# Nanobody design against RelE

The target is the bacterial addiction module toxin RelE.

Target sequence: MDEGRTRAVTPAWAVEFHEDSDADCPVRDFLDALDRRRAKIVAVIGLLAERGPTLPFPYSSHVRGKVRELRAHYGKERYRVLYFAAPDGVFVLLHALRKSSSEIPEGDVRIAEGRMKRYLEQREGG

Starting nanobody, numbered sequentially along the chain: QVQLQESGGGLVQAGGSLRLSCAASGSITNDNLAGWYRQAPGKQREFVAISLLGATHYAGSVKGRFTISRDNAKNTVYLQMNSLEPEDTAVYYCNVNIERRPYWGQGTQVTVSA

Predicted structure:
């Protein structure tokens, strides 16, 4: 009854996009549409890869369940990338949005949760 | 199935330079998230650099000394390493996300002597 005592070695901090198919990669598509602004978002993705799960506010914060947000800005524009830490030590980028209110809309959170479920199902099909 | 093959490692004196290559057996473009990681003996693998859609980010310890780049015509990602220090000694791994999967190479050893 003591299997939970060992601290796990932290896995490698790879980052990947969730894709529902080869042509359906929503975070990549969002970034592609942003032109020069995407550099700010790629920087925070890099910080996630560099710092791993301990990436602190204001760069990352909790959203719901396993879903977290990466936080970036370009001037007054606020951007969020919803992600989770997958069991194999990879951060999976699920959904991106430009935030227009103080909270992430419920619909965006549900989109991210659905993609997380599909991501985990896809890995069993490999 | 995509395979990644790192090369370009070796032994170099401090202050020297090396260029690592990561050749993919399949097509890659700027849309594919690519990165370099490294692992020194007895330590956890750590982040070095990423590249995505023309933007890059580097670990603080290598910023200004290392440059990630690509040659998409050759399906290859590079890491130019300048001003090498003994603390850069590690096995270097590339990682590229292709067709809904992360791929990793087997690594290339870099050893920087004082």
């Amino acid at each position: 009854m003591d299997e939970g005592r060992t601290r796990a070695v932290t896995p490698a901090w790879a980052v990947e996009f969730h894709e529902d198919s080869d042509a359906d990669c929503p975070v990549r598509d969002f970034l592609d549409a942003l032109d020069r602004r995407r550099a700010k978002i790629v920087a925070v993705i890099g910080l996630l890869a560099e710092r791993g799960p301990t990436l602190p506010f204001p760069y990352s914060s909790h959203v719901r369940g396993k879903v977290r947000e990466l936080r970036a800005h370009y001037g007054k524009e606020r951007y969020r990338v919803l992600y989770f830490a997958a069991p194999d030590g990879v951060f999976v980028l699920l959904h991106a949005l430009r935030k227009s209110s103080s909270e992430i809309p419920e619909g965006d959170v549900r989109i991210a949760e659905g993609r997380m479920k599909r991501y985990l199902e896809q890995r069993e099909g490999g | 199935q995509v395979q990644l093959q790192e090369s370009g490692g070796g032994l170099v004196q401090a202050g020297g330079s090396l260029r690592l290559s990561c050749a993919a057996s399949g097509s890659i473009t700027n849309d594919n998230l690519a990165g370099w990681y490294r692992q020194a003996p007895g330590k956890q693998r750590e982040f070095v650099a990423i590249s995505l859609l023309g933007a890059t980010h580097y670990a603080g310890s290598v910023k200004g000394r290392f440059t990630i780049s690509r040659d998409n015509a050759k399906n290859t990602v590079y890491l130019q390493m300048n001003s090498l220090e003994p603390e850069d000694t590690a096995v270097y791994y590339c990682n590229v996300n292709i067709e809904r999967r992360p791929y990793w190479g087997q690594g290339t050893q870099v050893t920087v002597s004082a």

All structures and binding effects below are computed predictions, not measurements.

## 1. Ile50 to Val, Leu52 to Tyr

In the binder's CDR2, Ile50 lay against the target's helical Ile45 and Gly46, and Leu52 against target Phe17 and Val42. The change seemed to hurt predicted binding and was dropped. Val50 only grazed Gly46, while Tyr52 kept the leucine's partners and reached target Arg28 and Leu31. The shorter valine may have left a gap, or the ring may have crowded a hydrophobic site.

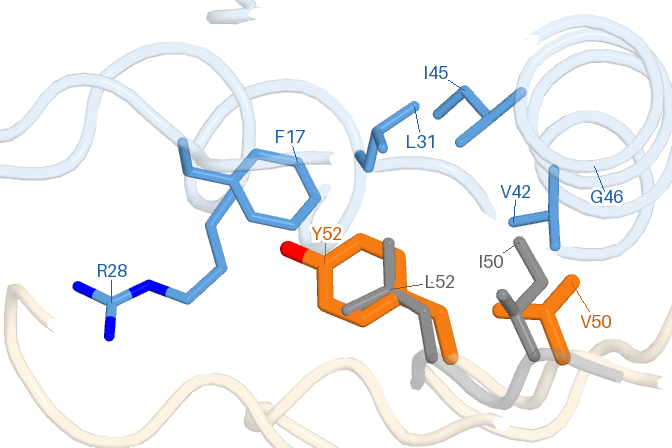
Ile50 to Val and Leu52 to Tyr near target Phe17, Val42 and Gly46, with old side chains gray, new ones orange and target residues blue. The close-ups each come from a single predicted structure, whose polar contacts are dashed; the text goes by what most predictions agree on, which may be fewer bonds.

## 2. Leu33 to Ile, His57 to Tyr

Leu33 in CDR1 touched the target's strand residues Val15 and Phe17. His57 in CDR2 covered target Ala43, Gly46 and Leu47 and hydrogen-bonded to Glu50. This mutant probably bound far better, by prediction, and became the running best. Ile33 added target Glu16, and Tyr57 kept the histidine's contacts while resting more fully against Glu50. Beta-branched isoleucine may fit the strand more closely, although neither swap was tested alone.

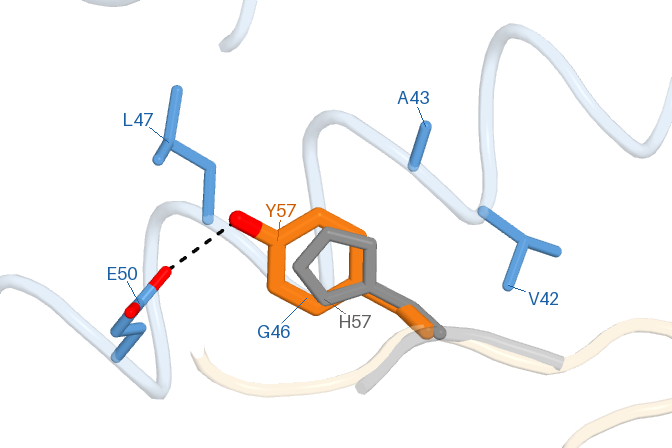
His57 to Tyr beside target Ala43, Gly46, Leu47 and Glu50.

## 3. Tyr57 to Ser, Pro102 to Leu

Tyr57 spanned the target helix from Ala43 to Glu50, while Pro102 in CDR3 just brushed target Glu16. The predicted verdict was a gain, and both swaps entered the running best. Ser57 touched only target Val42, Leu102 reached Ala14, and the binder's Phe47 picked up Gly46. New nonpolar contact may have outweighed the lost hydrogen bond to Glu50.

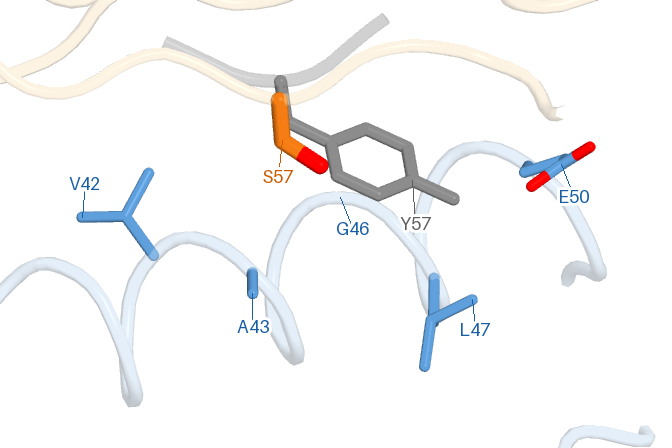
Tyr57 to Ser beside target Val42, Gly46 and Glu50.

## 4. Asn30 to Arg, Ser57 to Tyr

Asn30 in CDR1 had no lasting target contact, and Ser57 rested on target Val42. The modelled interaction suffered, so neither swap was kept. Arg30 formed a salt bridge with target Asp32 but sat near the like-charged Arg38. The binder shifted, leaving Tyr57 with only target Ala43 and taking Ile33 off Glu16 and Phe17. Those losses may have cost more than the salt bridge supplied.

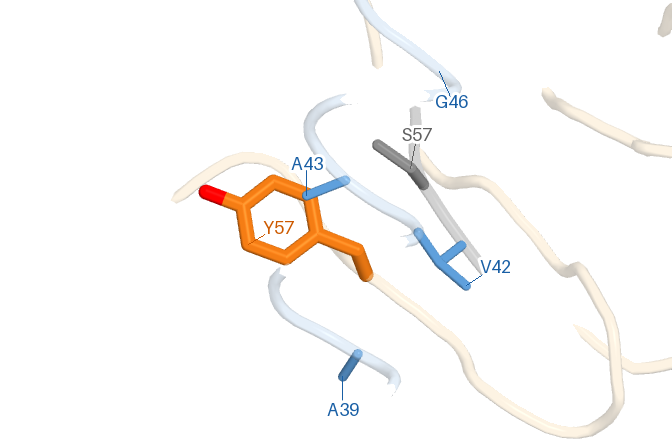
Ser57 to Tyr near target Val42 and Ala43.

## 5. Leu53 to Phe, Tyr58 to Asp

Leu53 in CDR2 nestled among target Arg28, Leu31, Asp32 and Arg38, with a backbone hydrogen bond to Arg38. Tyr58 skimmed target Glu50. The pair was expected to weaken binding greatly and was discarded. Phe53 kept the hydrogen bond but traded its packing with Asp32 and Arg38 for target Phe17 as the binder shifted. Asp58 made no stable contact. A flat ring may fit poorly where leucine sat.

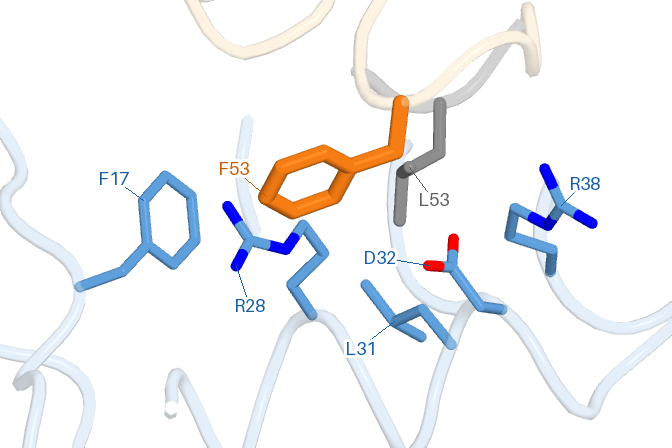
Leu53 to Phe among target Phe17, Arg28, Leu31, Asp32 and Arg38.

## 6. Leu52 to Ile, Asn97 to Gln

Leu52 bridged target Phe17 and Val42. Asn97 in CDR3 touched target Glu16 and hydrogen-bonded to the backbone of Val15. Relative to the running best, predicted binding deteriorated, and the mutant was set aside. Ile52 kept the same partners, and Gln97 kept the hydrogen bond while moving from Glu16 to target Ala14, yet the binder docked differently. These similar contacts do not readily explain the loss.

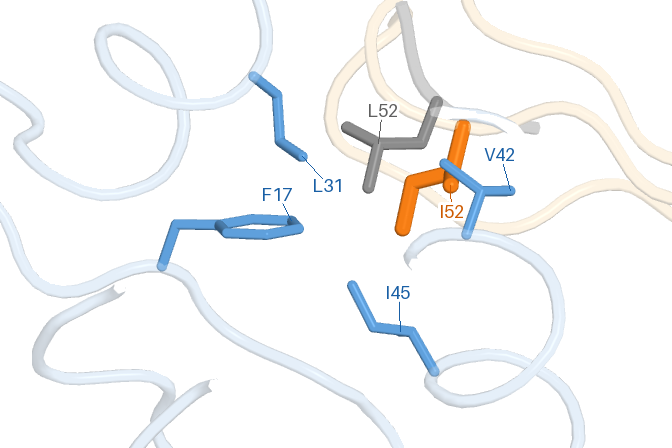
Leu52 to Ile near target Phe17 and Val42.

## 7. Asp31 to Arg, Ser57 to His

Asp31 in CDR1 leaned on target Arg28, and Ser57 on target Val42. The change seemed to do little to predicted binding, and the running best stood. Arg31 made salt bridges with target Asp29 and Asp32 but lay close to the positive Arg28. His57 regained target Gly46, Leu47 and the hydrogen bond to Glu50. Attraction and repulsion may have offset each other on this surface of mixed charge.

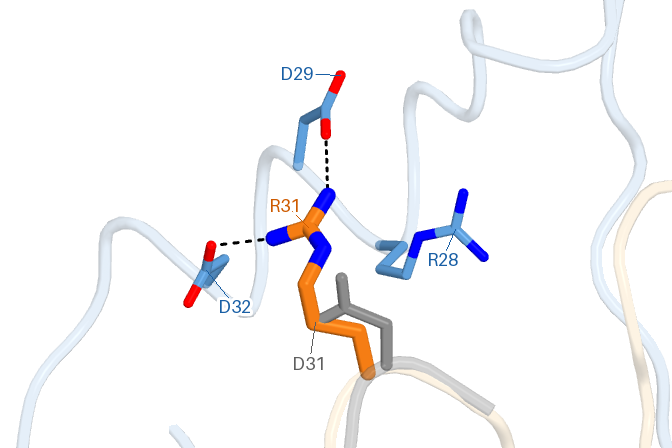
Asp31 to Arg beside target Arg28, Asp29 and Asp32.

## 8. Leu53 to Val, Tyr58 to Phe

Leu53 occupied the site between target Arg28, Leu31, Asp32 and Arg38, while Tyr58 had only a glancing contact with target Glu50. This mutant probably bound far worse in the model and was not kept. The binder adopted a different pose, with Val53 against target Phe17, Arg28 and Leu31 and its backbone bond to Arg38 gone. Phe58 found no steady partner. Valine may be too short to anchor the loop.

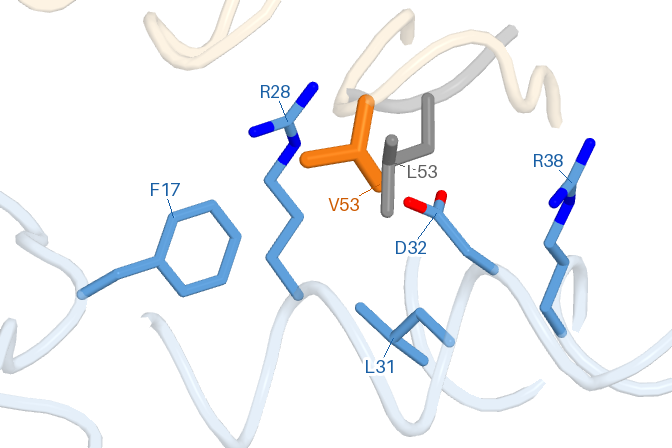
Leu53 to Val among target Phe17, Arg28, Leu31, Asp32 and Arg38.

## 9. Ser57 to Tyr, Tyr58 to Ala

Ser57 touched target Val42, and Tyr58 lay at the fringe near target Glu50. The predicted verdict was roughly neutral, leaving the running best in place. Tyr57 recovered its contacts along the target helix and its hydrogen bond to Glu50, while Ala58 stayed clear. Unless the effects cancelled, neither ring mattered much. That would point toward Leu102 for the gain in mutant 3, Arg30 for the loss in mutant 4, and position 53 for the losses in mutants 5 and 8.

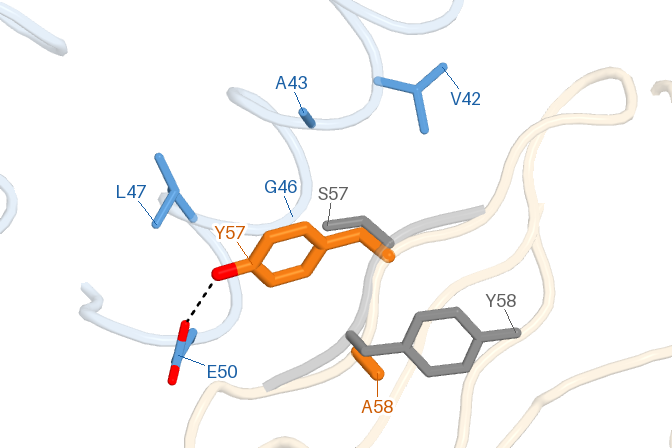
Ser57 to Tyr and Tyr58 to Ala beside target Ala43, Gly46, Leu47 and Glu50.

## 10. Leu52 to Phe, Thr56 to Phe

Leu52 sat against target Phe17 and Val42, and Thr56, also in CDR2, only grazed Val42. The predicted interaction suffered severely, and both swaps were dropped. The model could not place the binder reliably, so no new contacts could be read. Adding bulky rings may have overfilled the space around Val42.

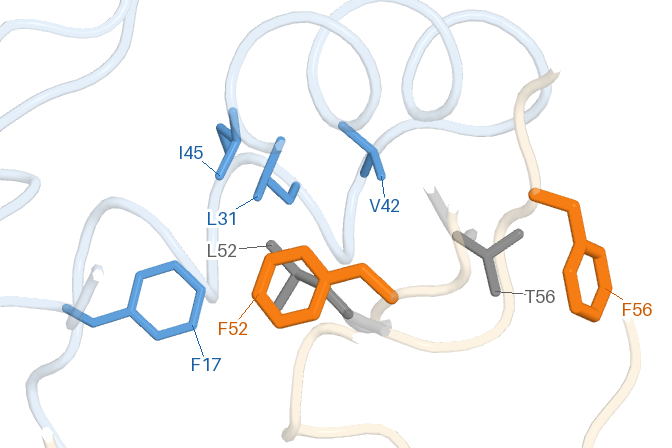
Leu52 to Phe and Thr56 to Phe, with target Phe17, Leu31, Val42 and Ile45.

## 11. Ile33 to Leu, Leu52 to Ala

Ile33 ran along target Val15, Glu16 and Phe17, and Leu52 met both Phe17 and Val42. These swaps were expected to weaken binding sharply and were not carried forward. Leu33 lost Glu16 and Ala52 lost Val42, while the binder's Ile50 and Leu102 left target Val15 and Ala14, respectively. A methyl group probably cannot fill the hydrophobic space between the target's strand and helix, though the return to Leu33 may share the blame.

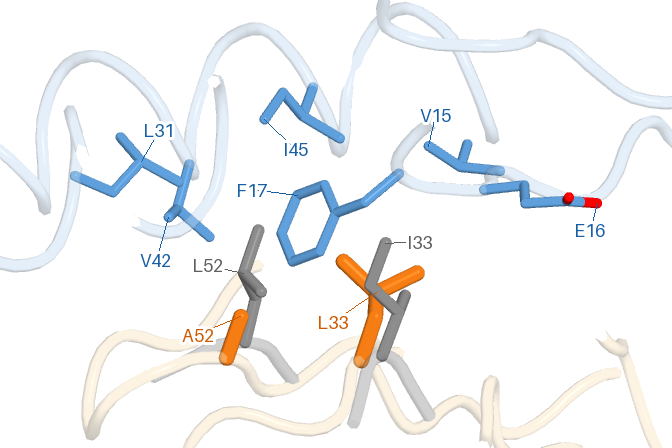
Ile33 to Leu and Leu52 to Ala near target Val15, Glu16, Phe17 and Val42.

## 12. Ile33 to Val, Leu52 to Val

Ile33 and Leu52 shared target Phe17, with the former extending to Val15 and Glu16 and the latter to Val42. Against the running best, computed binding deteriorated greatly, and the mutant was discarded. Val52 kept its partners, but Val33 held only Phe17. The binder shifted, and its framework Tyr37 lost a hydrogen bond to the backbone of target Trp13. Trimming both side chains probably loosened the hydrophobic center.

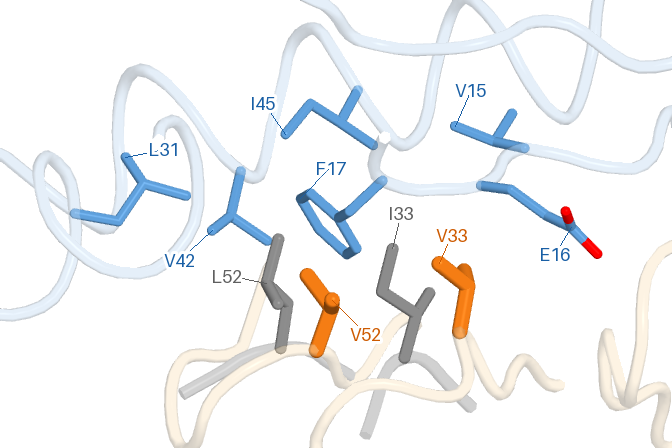
Ile33 to Val and Leu52 to Val near target Val15, Glu16, Phe17 and Val42.

## 13. Ile50 to Arg, Arg100 to Glu

Ile50 contacted target Val15. Arg100 in CDR3 lay along the target's loop residues Glu19 and Ser21 and hydrogen-bonded to Gln122. The change seemed to hurt predicted binding badly and was dropped. No trustworthy arrangement of the complex emerged. Arg50 would put a charge into a nonpolar patch and Glu100 would face an acidic loop, so either could have been responsible.

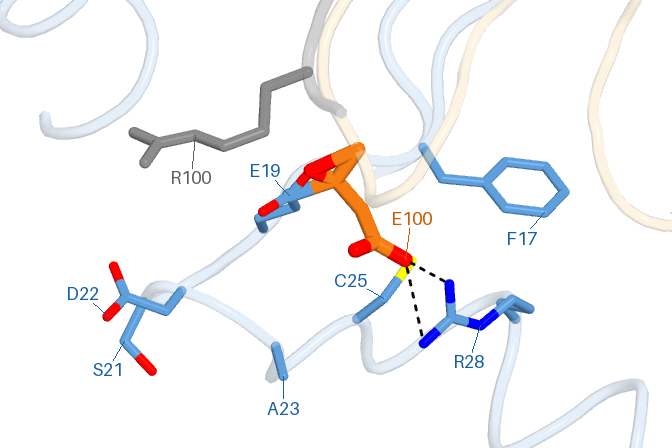
Arg100 to Glu, with target Glu19, Ser21 and Asp22.

## 14. Glu99 to Gly, Leu102 to Gln

Glu99 in CDR3 sat near the like-charged target Asp22, and Leu102 rested on target Ala14. This mutant probably bound about equally in the model, so the running best stayed. Gly99 removed the charge pairing and just brushed target Glu19. Gln102 kept Ala14 and hydrogen-bonded to target Glu16 and the Val15 backbone, while the binder's Asn97 lost its own bond to Val15. The new bonds may have partly replaced an existing one.

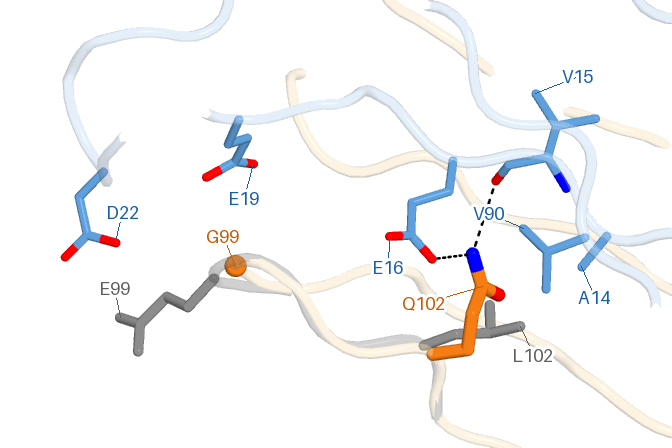
Glu99 to Gly and Leu102 to Gln near target Ala14, Val15, Glu16 and Asp22.

## 15. Leu53 to Ile, Asn97 to Ser

Leu53 contacted target Arg28, Leu31, Asp32 and Arg38, while Asn97 held target Glu16 and the Val15 backbone. The predicted verdict was a large loss, and neither swap was kept. The binder shifted, and Ile53 lay against target Phe17 and Leu31, retaining the backbone bond to Arg38. Ser97 made no lasting contact. Serine may be too short to reach the strand, and position 53 again appeared to need leucine's particular shape.

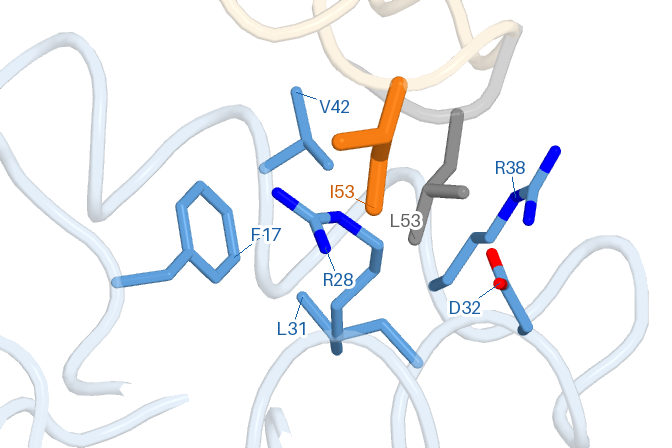
Leu53 to Ile among target Phe17, Arg28, Leu31, Asp32 and Arg38.

## 16. Asp31 to Lys, Ile33 to Val

Asp31 touched target Arg28, and Ile33 covered target Val15, Glu16 and Phe17. The computed interaction suffered, and the mutant was dropped. Lys31 stayed against Arg28 and gained a salt bridge with target Asp32, while Val33 again kept only Phe17. Since a positive residue at 31 was tolerated in mutant 7, the lost strand contact was the likelier cause.

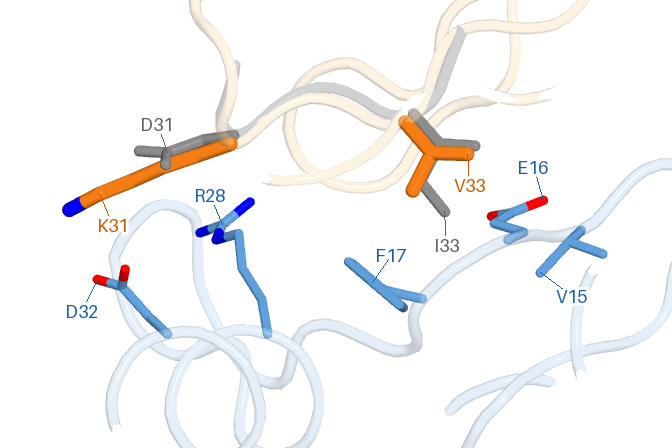
Asp31 to Lys and Ile33 to Val near target Val15, Phe17, Arg28 and Asp32.

## The final design and what RelE favors

Mutant 3 was the best design overall, differing from the start by Leu33 to Ile, His57 to Ser and Pro102 to Leu. Its interface was modelled with confidence, and it was predicted to bind far better than the starting nanobody.

Final sequence: QVQLQESGGGLVQAGGSLRLSCAASGSITNDNIAGWYRQAPGKQREFVAISLLGATSYAGSVKGRFTISRDNAKNTVYLQMNSLEPEDTAVYYCNVNIERRLYWGQGTQVTVSA

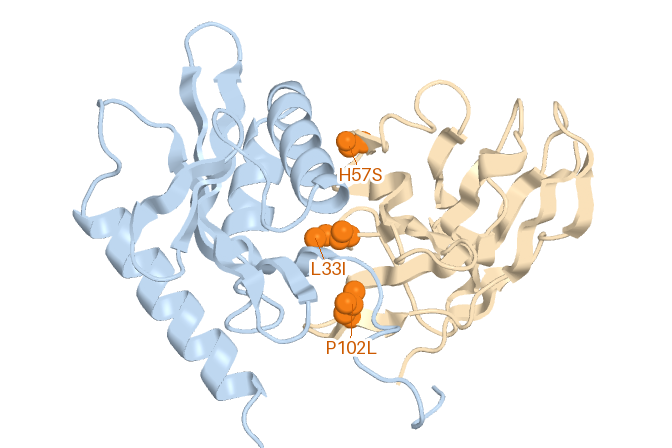
The final complex, with the target pale blue, the binder pale orange and side chains that differ from the start as orange spheres.

Because swaps always came in pairs, preferences at single positions are inferences. The predictions favor a closely fitted aliphatic center on the binder: Ile33 along target Val15 to Phe17, Ile50 against Val15, Leu52 between Phe17 and Val42, and Leu53 among Arg28, Leu31, Asp32 and Arg38. Every mutant that replaced one of these residues fared worse, even when the replacement was an isomer.

Around that center, they favor keeping the binder's Asn97 bonded to the target strand, Arg100 beside the acidic loop, and leucine or possibly glutamine at 102 against target Ala14. The framework's Tyr37, Arg45, Phe47 and Gly60 also met the target but were never varied. Binder positions 31, 57, 58 and 99 appeared more permissive, although mutants with extra salt bridges at 30 or 31 brought no predicted gain. The predictions argue against rings at 52 or 53, shorter side chains in the center, and charge at 50.